Client: The target is an SMI1/KNR4 family protein from Agromyces: MNDEQSRSDGVAWAVLLERPELSTRPAATDAEVIAAEVELATSFPPQLRQLYLHTDGVFDRSGLWHVIWPLGDLLERNSGSAGERGAIAFGDDGTGNPFCVHRDGTVSYWSEIDAEHTFLSPDLTSFWTAWLRDDLPPH

The starting nanobody, numbered sequentially along the chain, is: EVQLVESGGGLVQAGGSLRLSCVASGITISGNIMAWYRQPPGNERDWVATIFDDTTAYADSVKGRFTVSRDNAKNTLYLQMNSLEPEDTATYYCWDYTHNIWGQGTLVTVSS

Here is the predicted structure of the unmutated complex.
């Protein structure tokens, strides 16, 4: 699996992220991603790992918050709460409710008030494609 | 049935040009992440080029010589290959990353 799928996901992220309309932070290093996985005591799903090897965060269109969080913020926002959501929160839409990626690679929106997930996408690259097109399902 | 069918391969002299086509049926490729890969004889498949909307990416070995494009009206992906070198000899495959569908391949042989 992993080397060929990882390379394919990496190329997908390159075309999805290296766009002039996006404001992206520089990539995280392998060491930084591994350190984050160790701190959270969980492995990142492959597409999330490849995402951070291409950028350590993406600003929302307004530039006011990160729609994809830098690893430092991801670590803070998942500290002690991964078990409650059962997924890794990686960003948000500016409302305070996070986007989450599950171990099987699916992406959801988490409602803090209702303590439940709403399905958004079958994987992260599809999620980001939909976000770029303003085409995410209602949430 | 969903298919990707490559064509346009053949024998070409070093320094020459060739255009590959990949016609999709059963799916629409507009809006998909589409790629070209190649497999040199006796080697693993290597990534060549990827396109999503108007954004393209290329392997270092082909930058400046190869151009990926598509015609959404014809549901067709293209690879324009210029300044061909013997090292470009390979079977070229079209791939729909979004749906994980591969074509059958088309052989390109570059003679010195």
């Amino acid at each position: 699996m992993n080397d060929e799928q990882s390379r394919s996901d990496g190329v997908a992220w390159a075309v999805l992220l290296e766009r002039p309309e996006l404001s992206t932070r520089p990539a995280a290093t392998d060491a930084e991603v591994i350190a984050a996985e160790v701190e959270l005591a969980t492995s990142f799903p492959p597409q999330l790992r490849q995402l951070y090897l291409h950028t350590d965060g993406v600003f929302d269109r307004s530039g006011l918050w990160h729609v994809i969080w830098p690893l430092g913020d991801l670590l803070e926002r998942n500290s002690g709460s991964a078990g409650e959501r059962g997924a890794i929160a990686f960003g948000d839409d500016g409302t305070g409710n996070p986007f989450c990626v599950h171990r099987d690679g699916t992406v959801s929106y988490w409602s803090e008030i209702d303590a439940e997930h709403t399905f958004l996408s079958p994987d992260l690259t599809s999620f980001w494609t939909a976000w770029l097109r303003d085409d995410l399902p209602p949430h | 049935e969903v298919q990707l069918v490559e064509s346009g391969g053949g024998l070409v002299q070093a320094g020459g040009s060739l255009r590959l086509s990949c016609v999709a049926s059963g799916i629409t490729i507009s809006g998909n992440i589409m790629a070209w890969y190649r497999q040199p004889p006796g080697n693993e498949r290597d990534w060549v080029a990827t396109i999503f909307d108007d954004t393209t990416a290329y392997a270092d070995s082909v930058k400046g010589r190869f151009t990926v494009s598509r015609d959404n009206a014809k549901n067709t992906l293209y690879l324009q290959m210029n300044s061909l070198e013997p090292e470009d000899t390979a079977t070229y495959y079209c791939w729909d990353y979004t749906h994980n569908i591969w074509g059958q391949g088309t052989l390109v042989t570059v003679s010195s």

Consultant: All structures and mutation effects discussed here are computed predictions, not measurements.

Client: In the first trial, are Thr50Trp and Phe52Val together predicted to weaken or strengthen association with the target?

Consultant: They weaken it greatly, leaving no reliable modelled complex. In the starting binder's CDR2, Thr50 rests against the target's Val11 and Val15, while Phe52 lies among its Val15, Leu16, Thr129, Leu132 and Arg133. Tryptophan may crowd the first site and valine underfill the second, but their effects cannot be separated. The starting design remains the incumbent, the best so far.

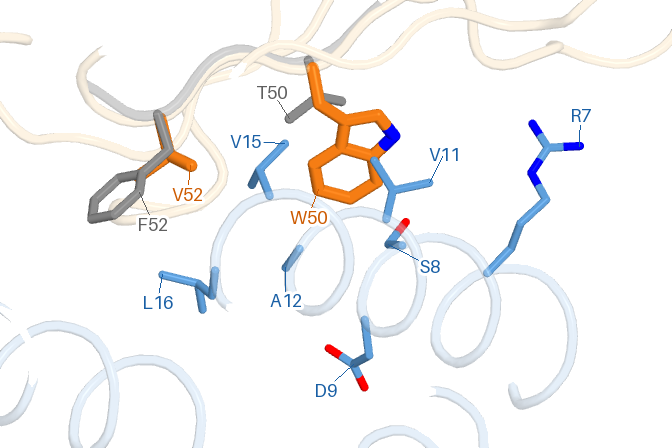
Thr50Trp and Phe52Val laid onto the earlier pose near target Val11, Val15 and Leu16, with old side chains gray, new ones orange and target residues blue. Only one of the repeated predictions is pictured each time, with dashes for its possible hydrogen bonds; only those that persist from model to model count as bonds in the text.

Client: In the model, does Thr55Leu tighten or loosen the complex?

Consultant: Neither; predicted binding is about the same. This CDR2 position trades contact with the target's Val15 for its Glu18 and Arg19. Binder Ala57 now meets target Ala14 and Val15, but binder Tyr37 loses its hydrogen bond to target Ser8. Gains and losses may cancel, and the incumbent stays.

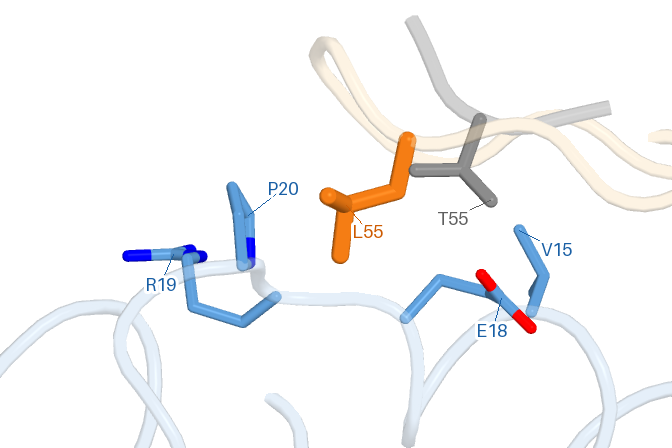
Thr55Leu with target Val15, Glu18 and Arg19.

Client: Describe the change in predicted affinity from Thr50Pro with His99Asn.

Consultant: Predicted affinity rises, and this variant becomes the incumbent. Pro50 keeps threonine's contacts with the target's Val11 and Val15, and its compact nonpolar ring plausibly suits them. Position 99, in CDR3, has no steady target contact before or after. Framework Arg45 also gains a salt bridge to target Glu4. Neither mutation can be credited alone.

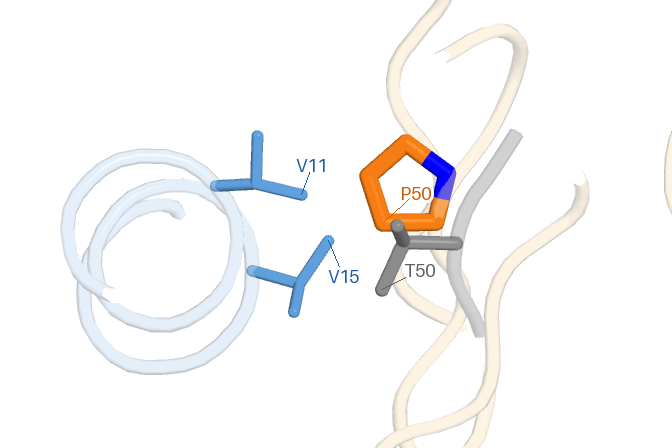
Thr50Pro with target Val11 and Val15.

Client: What is the predicted effect of Phe52Tyr on binding?

Consultant: Negative. The ring keeps its contacts with the target's Val15, Leu16, Arg19, Thr129 and Leu132, and forms a hydrogen bond to Arg133 where phenylalanine lay against it. That bond may not repay the cost of bringing a hydroxyl into a largely nonpolar site. Phe52 stays.

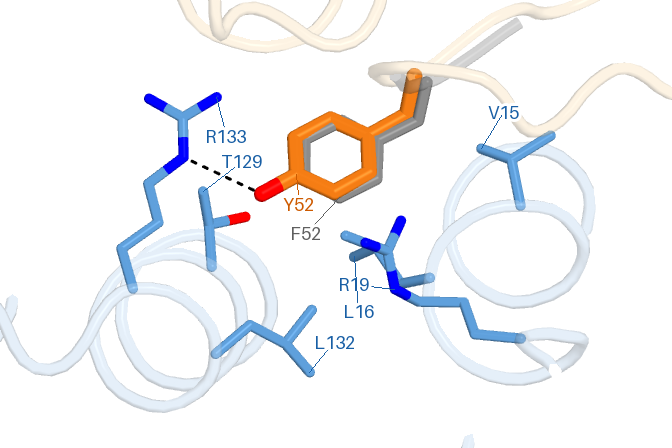
Phe52Tyr with target Val15, Leu16, Leu132 and Arg133.

Client: Claim: Trp95Phe is predicted to bind better than the incumbent. Agree or disagree?

Consultant: Agree, it binds better in the model and is carried forward. In CDR3, Trp95 sits against the target's Ser8, which the smaller phenylalanine only grazes. Binder Tyr97, meanwhile, gains close contact with target Asp9. The smaller ring may let that neighbour settle, though the contacts do not establish this.

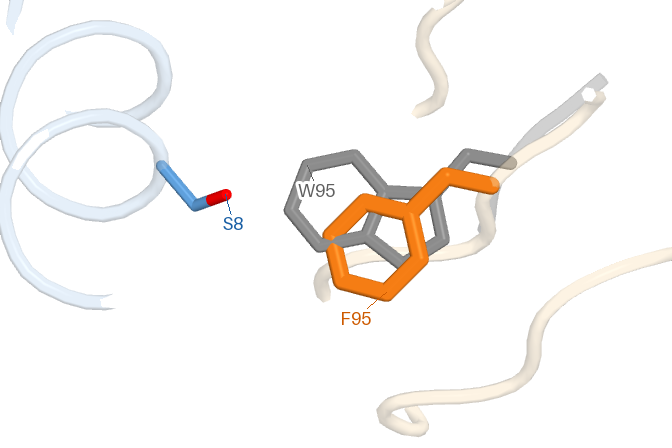
Trp95Phe with target Ser8.

Client: Is Tyr97Trp predicted to bind the target more strongly?

Consultant: No, it appears to bind more weakly, so Tyr97 stays. This CDR3 tyrosine lies against the target's Ser8, Asp9, Ala12 and Thr125, and hydrogen bonds to its Asp9, Gln47 and Thr125. Tryptophan touches target Arg7, Ala12 and Thr125 and makes a backbone hydrogen bond to Arg7, but loses the original polar network, a likely cost. The binder also loses Tyr37's bond to target Ser8 and Asp46's salt bridge to target Arg7.

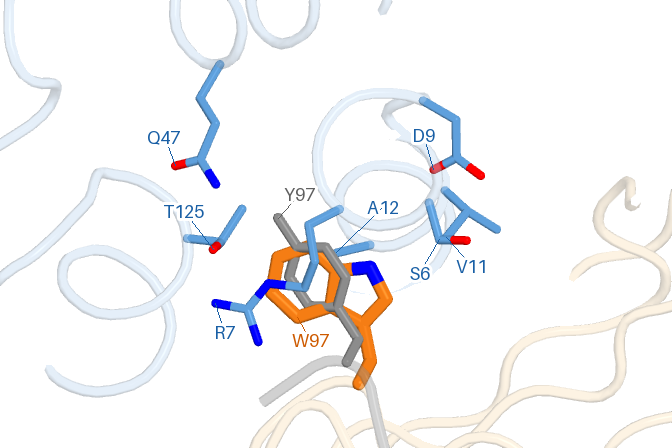
Tyr97Trp with target Arg7, Asp9, Gln47 and Thr125.

Client: Are Ile51Asn and Phe52Tyr together expected to weaken or strengthen the association?

Consultant: They weaken it in the model, and neither is kept. Position 51 only brushes the target's Val15 either way. Tyr52 holds most of the ring's contacts but loses target Arg133, as do the binder's Gly31 and Asp53. Binder Tyr97 loses its hydrogen bond to target Thr125, while binder Asp54 gains a salt bridge to target Arg19. Phe52Tyr was unfavorable alone, so Ile51Asn need not be responsible.

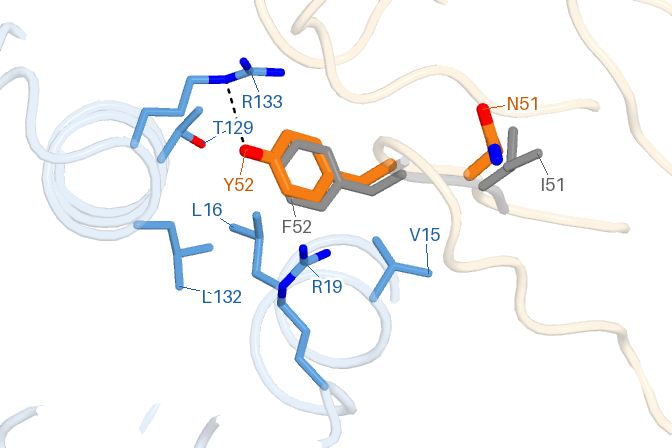
Ile51Asn and Phe52Tyr with target Val15, Arg19 and Arg133.

Client: Does Tyr97Phe tighten or loosen the modelled complex?

Consultant: It loosens it greatly, and no dependable binding arrangement emerges. Only the hydroxyl is removed, which suggests that tyrosine's hydrogen bonding to the target's Asp9, Gln47 and Thr125 is central. A ring alone apparently cannot satisfy this polar site. The incumbent stays.

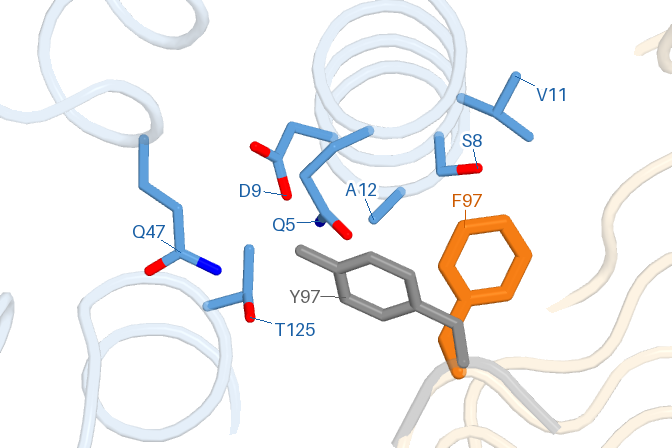
Tyr97Phe with target Asp9, Gln47 and Thr125.

Client: How does predicted affinity change with Pro50Arg and Thr55Tyr?

Consultant: Predicted affinity falls steeply, with no trustworthy placement of the binder, so both are dropped. Arginine would put a long, charged chain where proline meets the target's Val11 and Val15, and tyrosine adds bulk where threonine meets Val15. Position 55 has tolerated leucine, so I suspect the arginine more, but this trial does not isolate it.

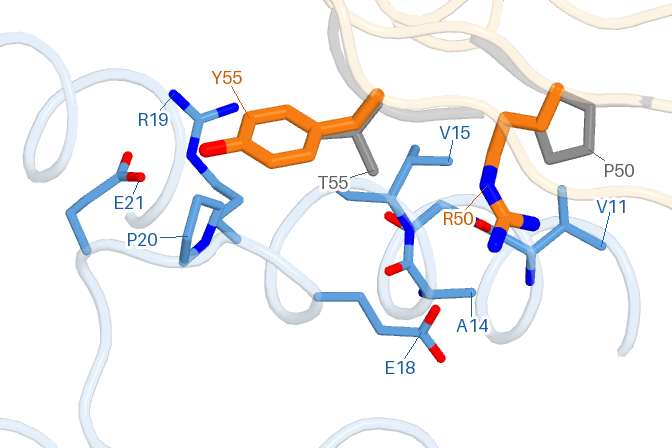
Pro50Arg and Thr55Tyr laid onto the earlier pose near target Val11, Val15, Glu18 and Arg19.

Client: How do Phe52Val and Tyr97Val affect predicted binding?

Consultant: Negative. The loss is large, the modelled complex is too uncertain to read, and the incumbent stands. Valine probably cannot span the target surface around Leu16 and Leu132 as Phe52 does, and its side chain cannot replace Tyr97's hydrogen bonds. Either change could be enough.

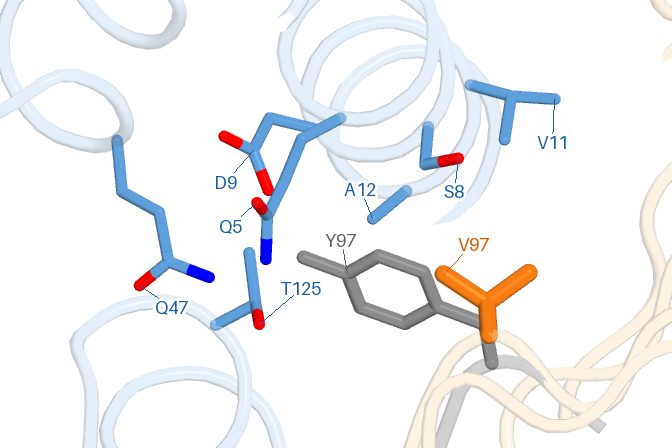
Tyr97Val with target Asp9, Ala12, Gln47 and Thr125.

Client: Claim: Pro50Asp is a better predicted binder than the incumbent. Agree or disagree?

Consultant: Disagree; it is predicted to bind far worse, without a credible docked structure. Aspartate is fairly small, so the likely problem is burying a charge against the target's Val11 and Val15. That fits the tolerance of uncharged threonine and proline here. Pro50 stays.

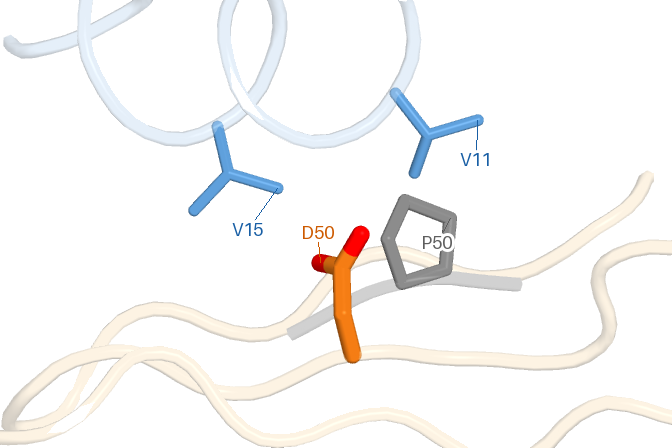
Pro50Asp with target Val11 and Val15.

Client: Is the variant with Phe95Tyr and Tyr97Ile predicted to bind more strongly?

Consultant: No, it appears to bind much more weakly and is set aside. Tyr95 only skims the target's Gln5 and Ser8. Ile97 touches target Val11, giving up all of tyrosine's contacts, including the hydrogen bonds. Earlier results at 97 make that the likelier cause, and Phe95Tyr's own effect remains unknown.

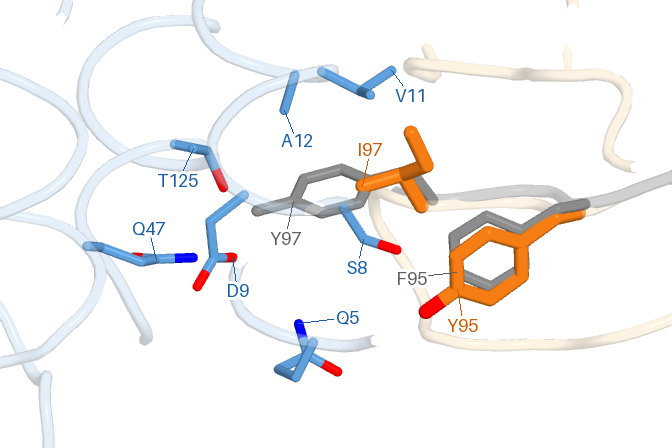
Phe95Tyr and Tyr97Ile with target Gln5, Ser8, Asp9 and Val11.

Client: Does Phe52Thr weaken or strengthen the predicted association?

Consultant: It weakens it sharply, and the binder finds no convincing position. A short, polar side chain probably leaves the target's Val15, Leu16 and Leu132 poorly covered. Since tyrosine cost less, the large ring seems to matter most. Phe52 stays.

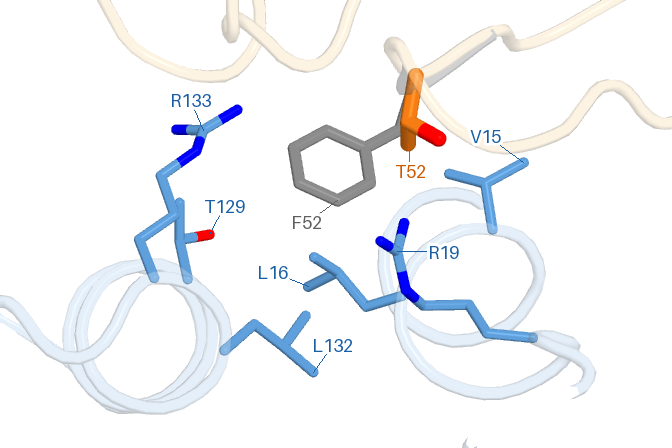
Phe52Thr laid onto the earlier pose near target Val15, Leu16 and Leu132.

Client: In the model, does Thr55Met tighten or loosen the complex?

Consultant: Neither; predicted binding is essentially unchanged, and the incumbent stays. Like leucine, methionine leaves the target's Val15 for its Glu18 and Arg19. Binder Glu44 gains a salt bridge to target Arg7, but binder Tyr37 loses its bond to target Ser8, and Phe52 its contact with target Arg19. It looks like an even exchange.

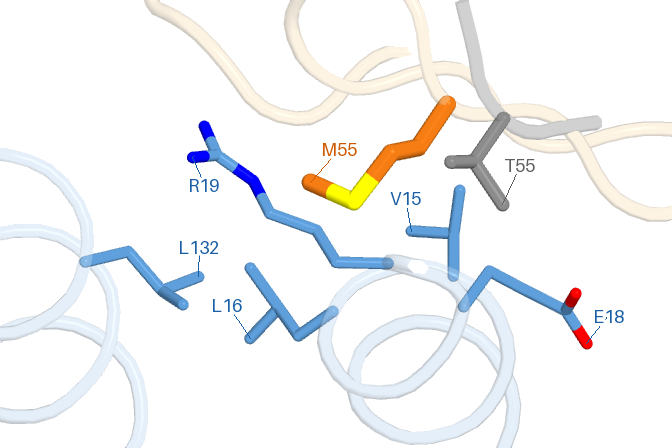
Thr55Met with target Val15, Glu18 and Arg19.

Client: Describe the change in predicted affinity from Gly31Leu with Asp53Phe.

Consultant: Predicted affinity falls a long way, and neither is kept. In CDR1, Gly31's backbone hydrogen bond to the target's Arg133 gives way to simple contact by leucine. In CDR2, Asp53's salt bridges to target Arg19 and Arg133 become glancing contacts, and Phe52 loses Arg133 too. New links from binder Glu44 to target Arg7 and binder Thr55 to target Arg19 evidently do not compensate. Arg133 seems to need polar partners, though the mutations are not tested separately.

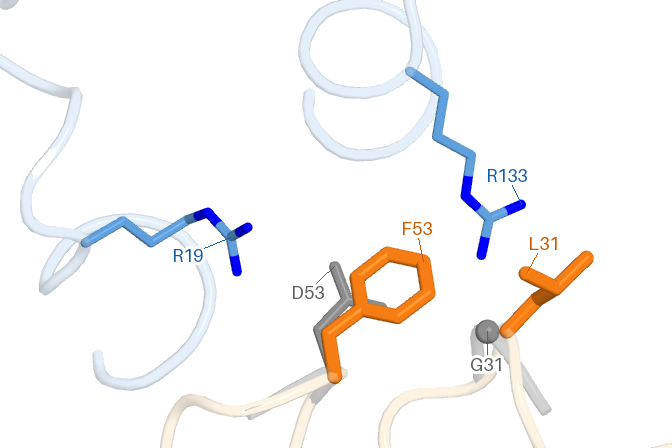
Gly31Leu and Asp53Phe with target Arg19 and Arg133.

Client: What is the predicted effect of Thr55Leu on the present incumbent?

Consultant: Positive. This variant becomes the incumbent. Leucine again trades the target's Val15 for Glu18 and Arg19, plausibly lying along their nonpolar stems. Binder Ala57 picks up target Val15, and Phe95 sits closer to target Ser8. The binder loses Tyr37's bond to Ser8, Asp46's salt bridge to target Arg7 and Phe52's contact with Arg19. The same mutation was neutral before Pro50, Phe95 and Asn99 arrived, so its value appears to depend on context, for reasons the contacts leave unclear.

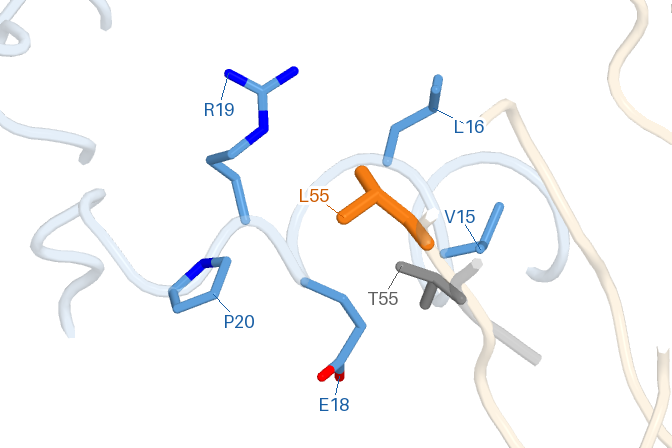
Thr55Leu with target Val15, Glu18 and Arg19.

Client: Claim: Phe52Gln with Tyr97Arg is predicted to bind better than the incumbent. Agree or disagree?

Consultant: Disagree; predicted binding is far worse, with no reliable complex, and the incumbent holds. Glutamine would bring a polar amide to the target's Val15, Leu16 and Leu132. Arginine could in principle pair with target Asp9, but probably cannot reproduce tyrosine's shape and bonding geometry. Their separate costs are unknown.

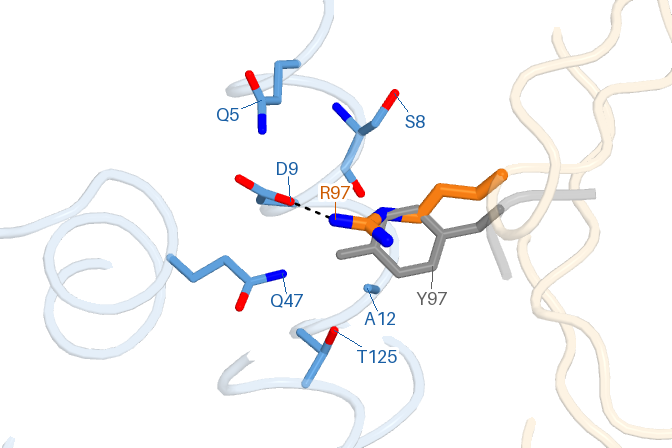
Tyr97Arg with target Asp9, Gln47 and Thr125.

Client: Which design is best overall?

Consultant: The one carrying Thr50Pro, Thr55Leu, Trp95Phe and His99Asn, which has a confidently modelled interface and is predicted to bind far better than the start. Its sequence is: EVQLVESGGGLVQAGGSLRLSCVASGITISGNIMAWYRQPPGNERDWVAPIFDDLTAYADSVKGRFTVSRDNAKNTLYLQMNSLEPEDTATYYCFDYTNNIWGQGTLVTVSS

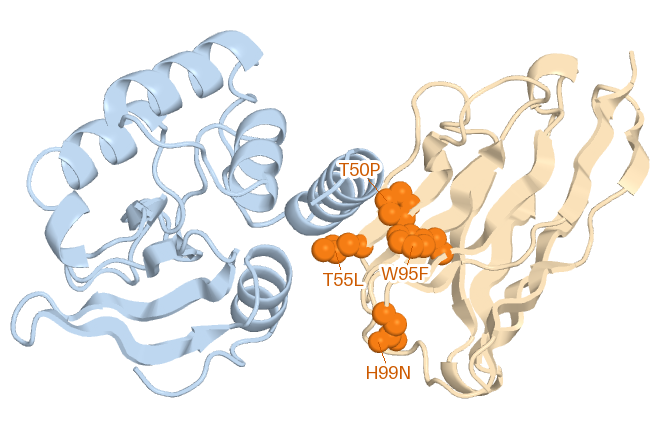
The final complex, with the target pale blue, the binder pale orange and side chains that differ from the start as orange spheres.

Client: What does this target want from a binder?

Consultant: The predictions favor two aromatic anchors on its helical surface. Binder position 52 wants phenylalanine against the target's Val15, Leu16 and Leu132. Position 97 wants tyrosine, whose hydroxyl appears essential for the polar site formed by target Asp9, Gln47 and Thr125.

Around them, the predictions favor a compact, uncharged residue such as proline at 50, facing target Val11 and Val15, and phenylalanine over tryptophan at 95, beside target Ser8. Leucine at 55, along target Glu18 and Arg19, helps in the later background. Binder Gly31 and Asp53 are best kept as polar partners for target Arg133. Binder Ile33, Trp47 and Ala57 add nonpolar contact and Arg45 pairs with target Glu4, though these positions go untested.

The predictions argue against charge at 50, and less certainly against bulk there. They also argue against shrinking or adding polarity at 52, replacing Tyr97 even with another aromatic, and making 31 and 53 hydrophobic together.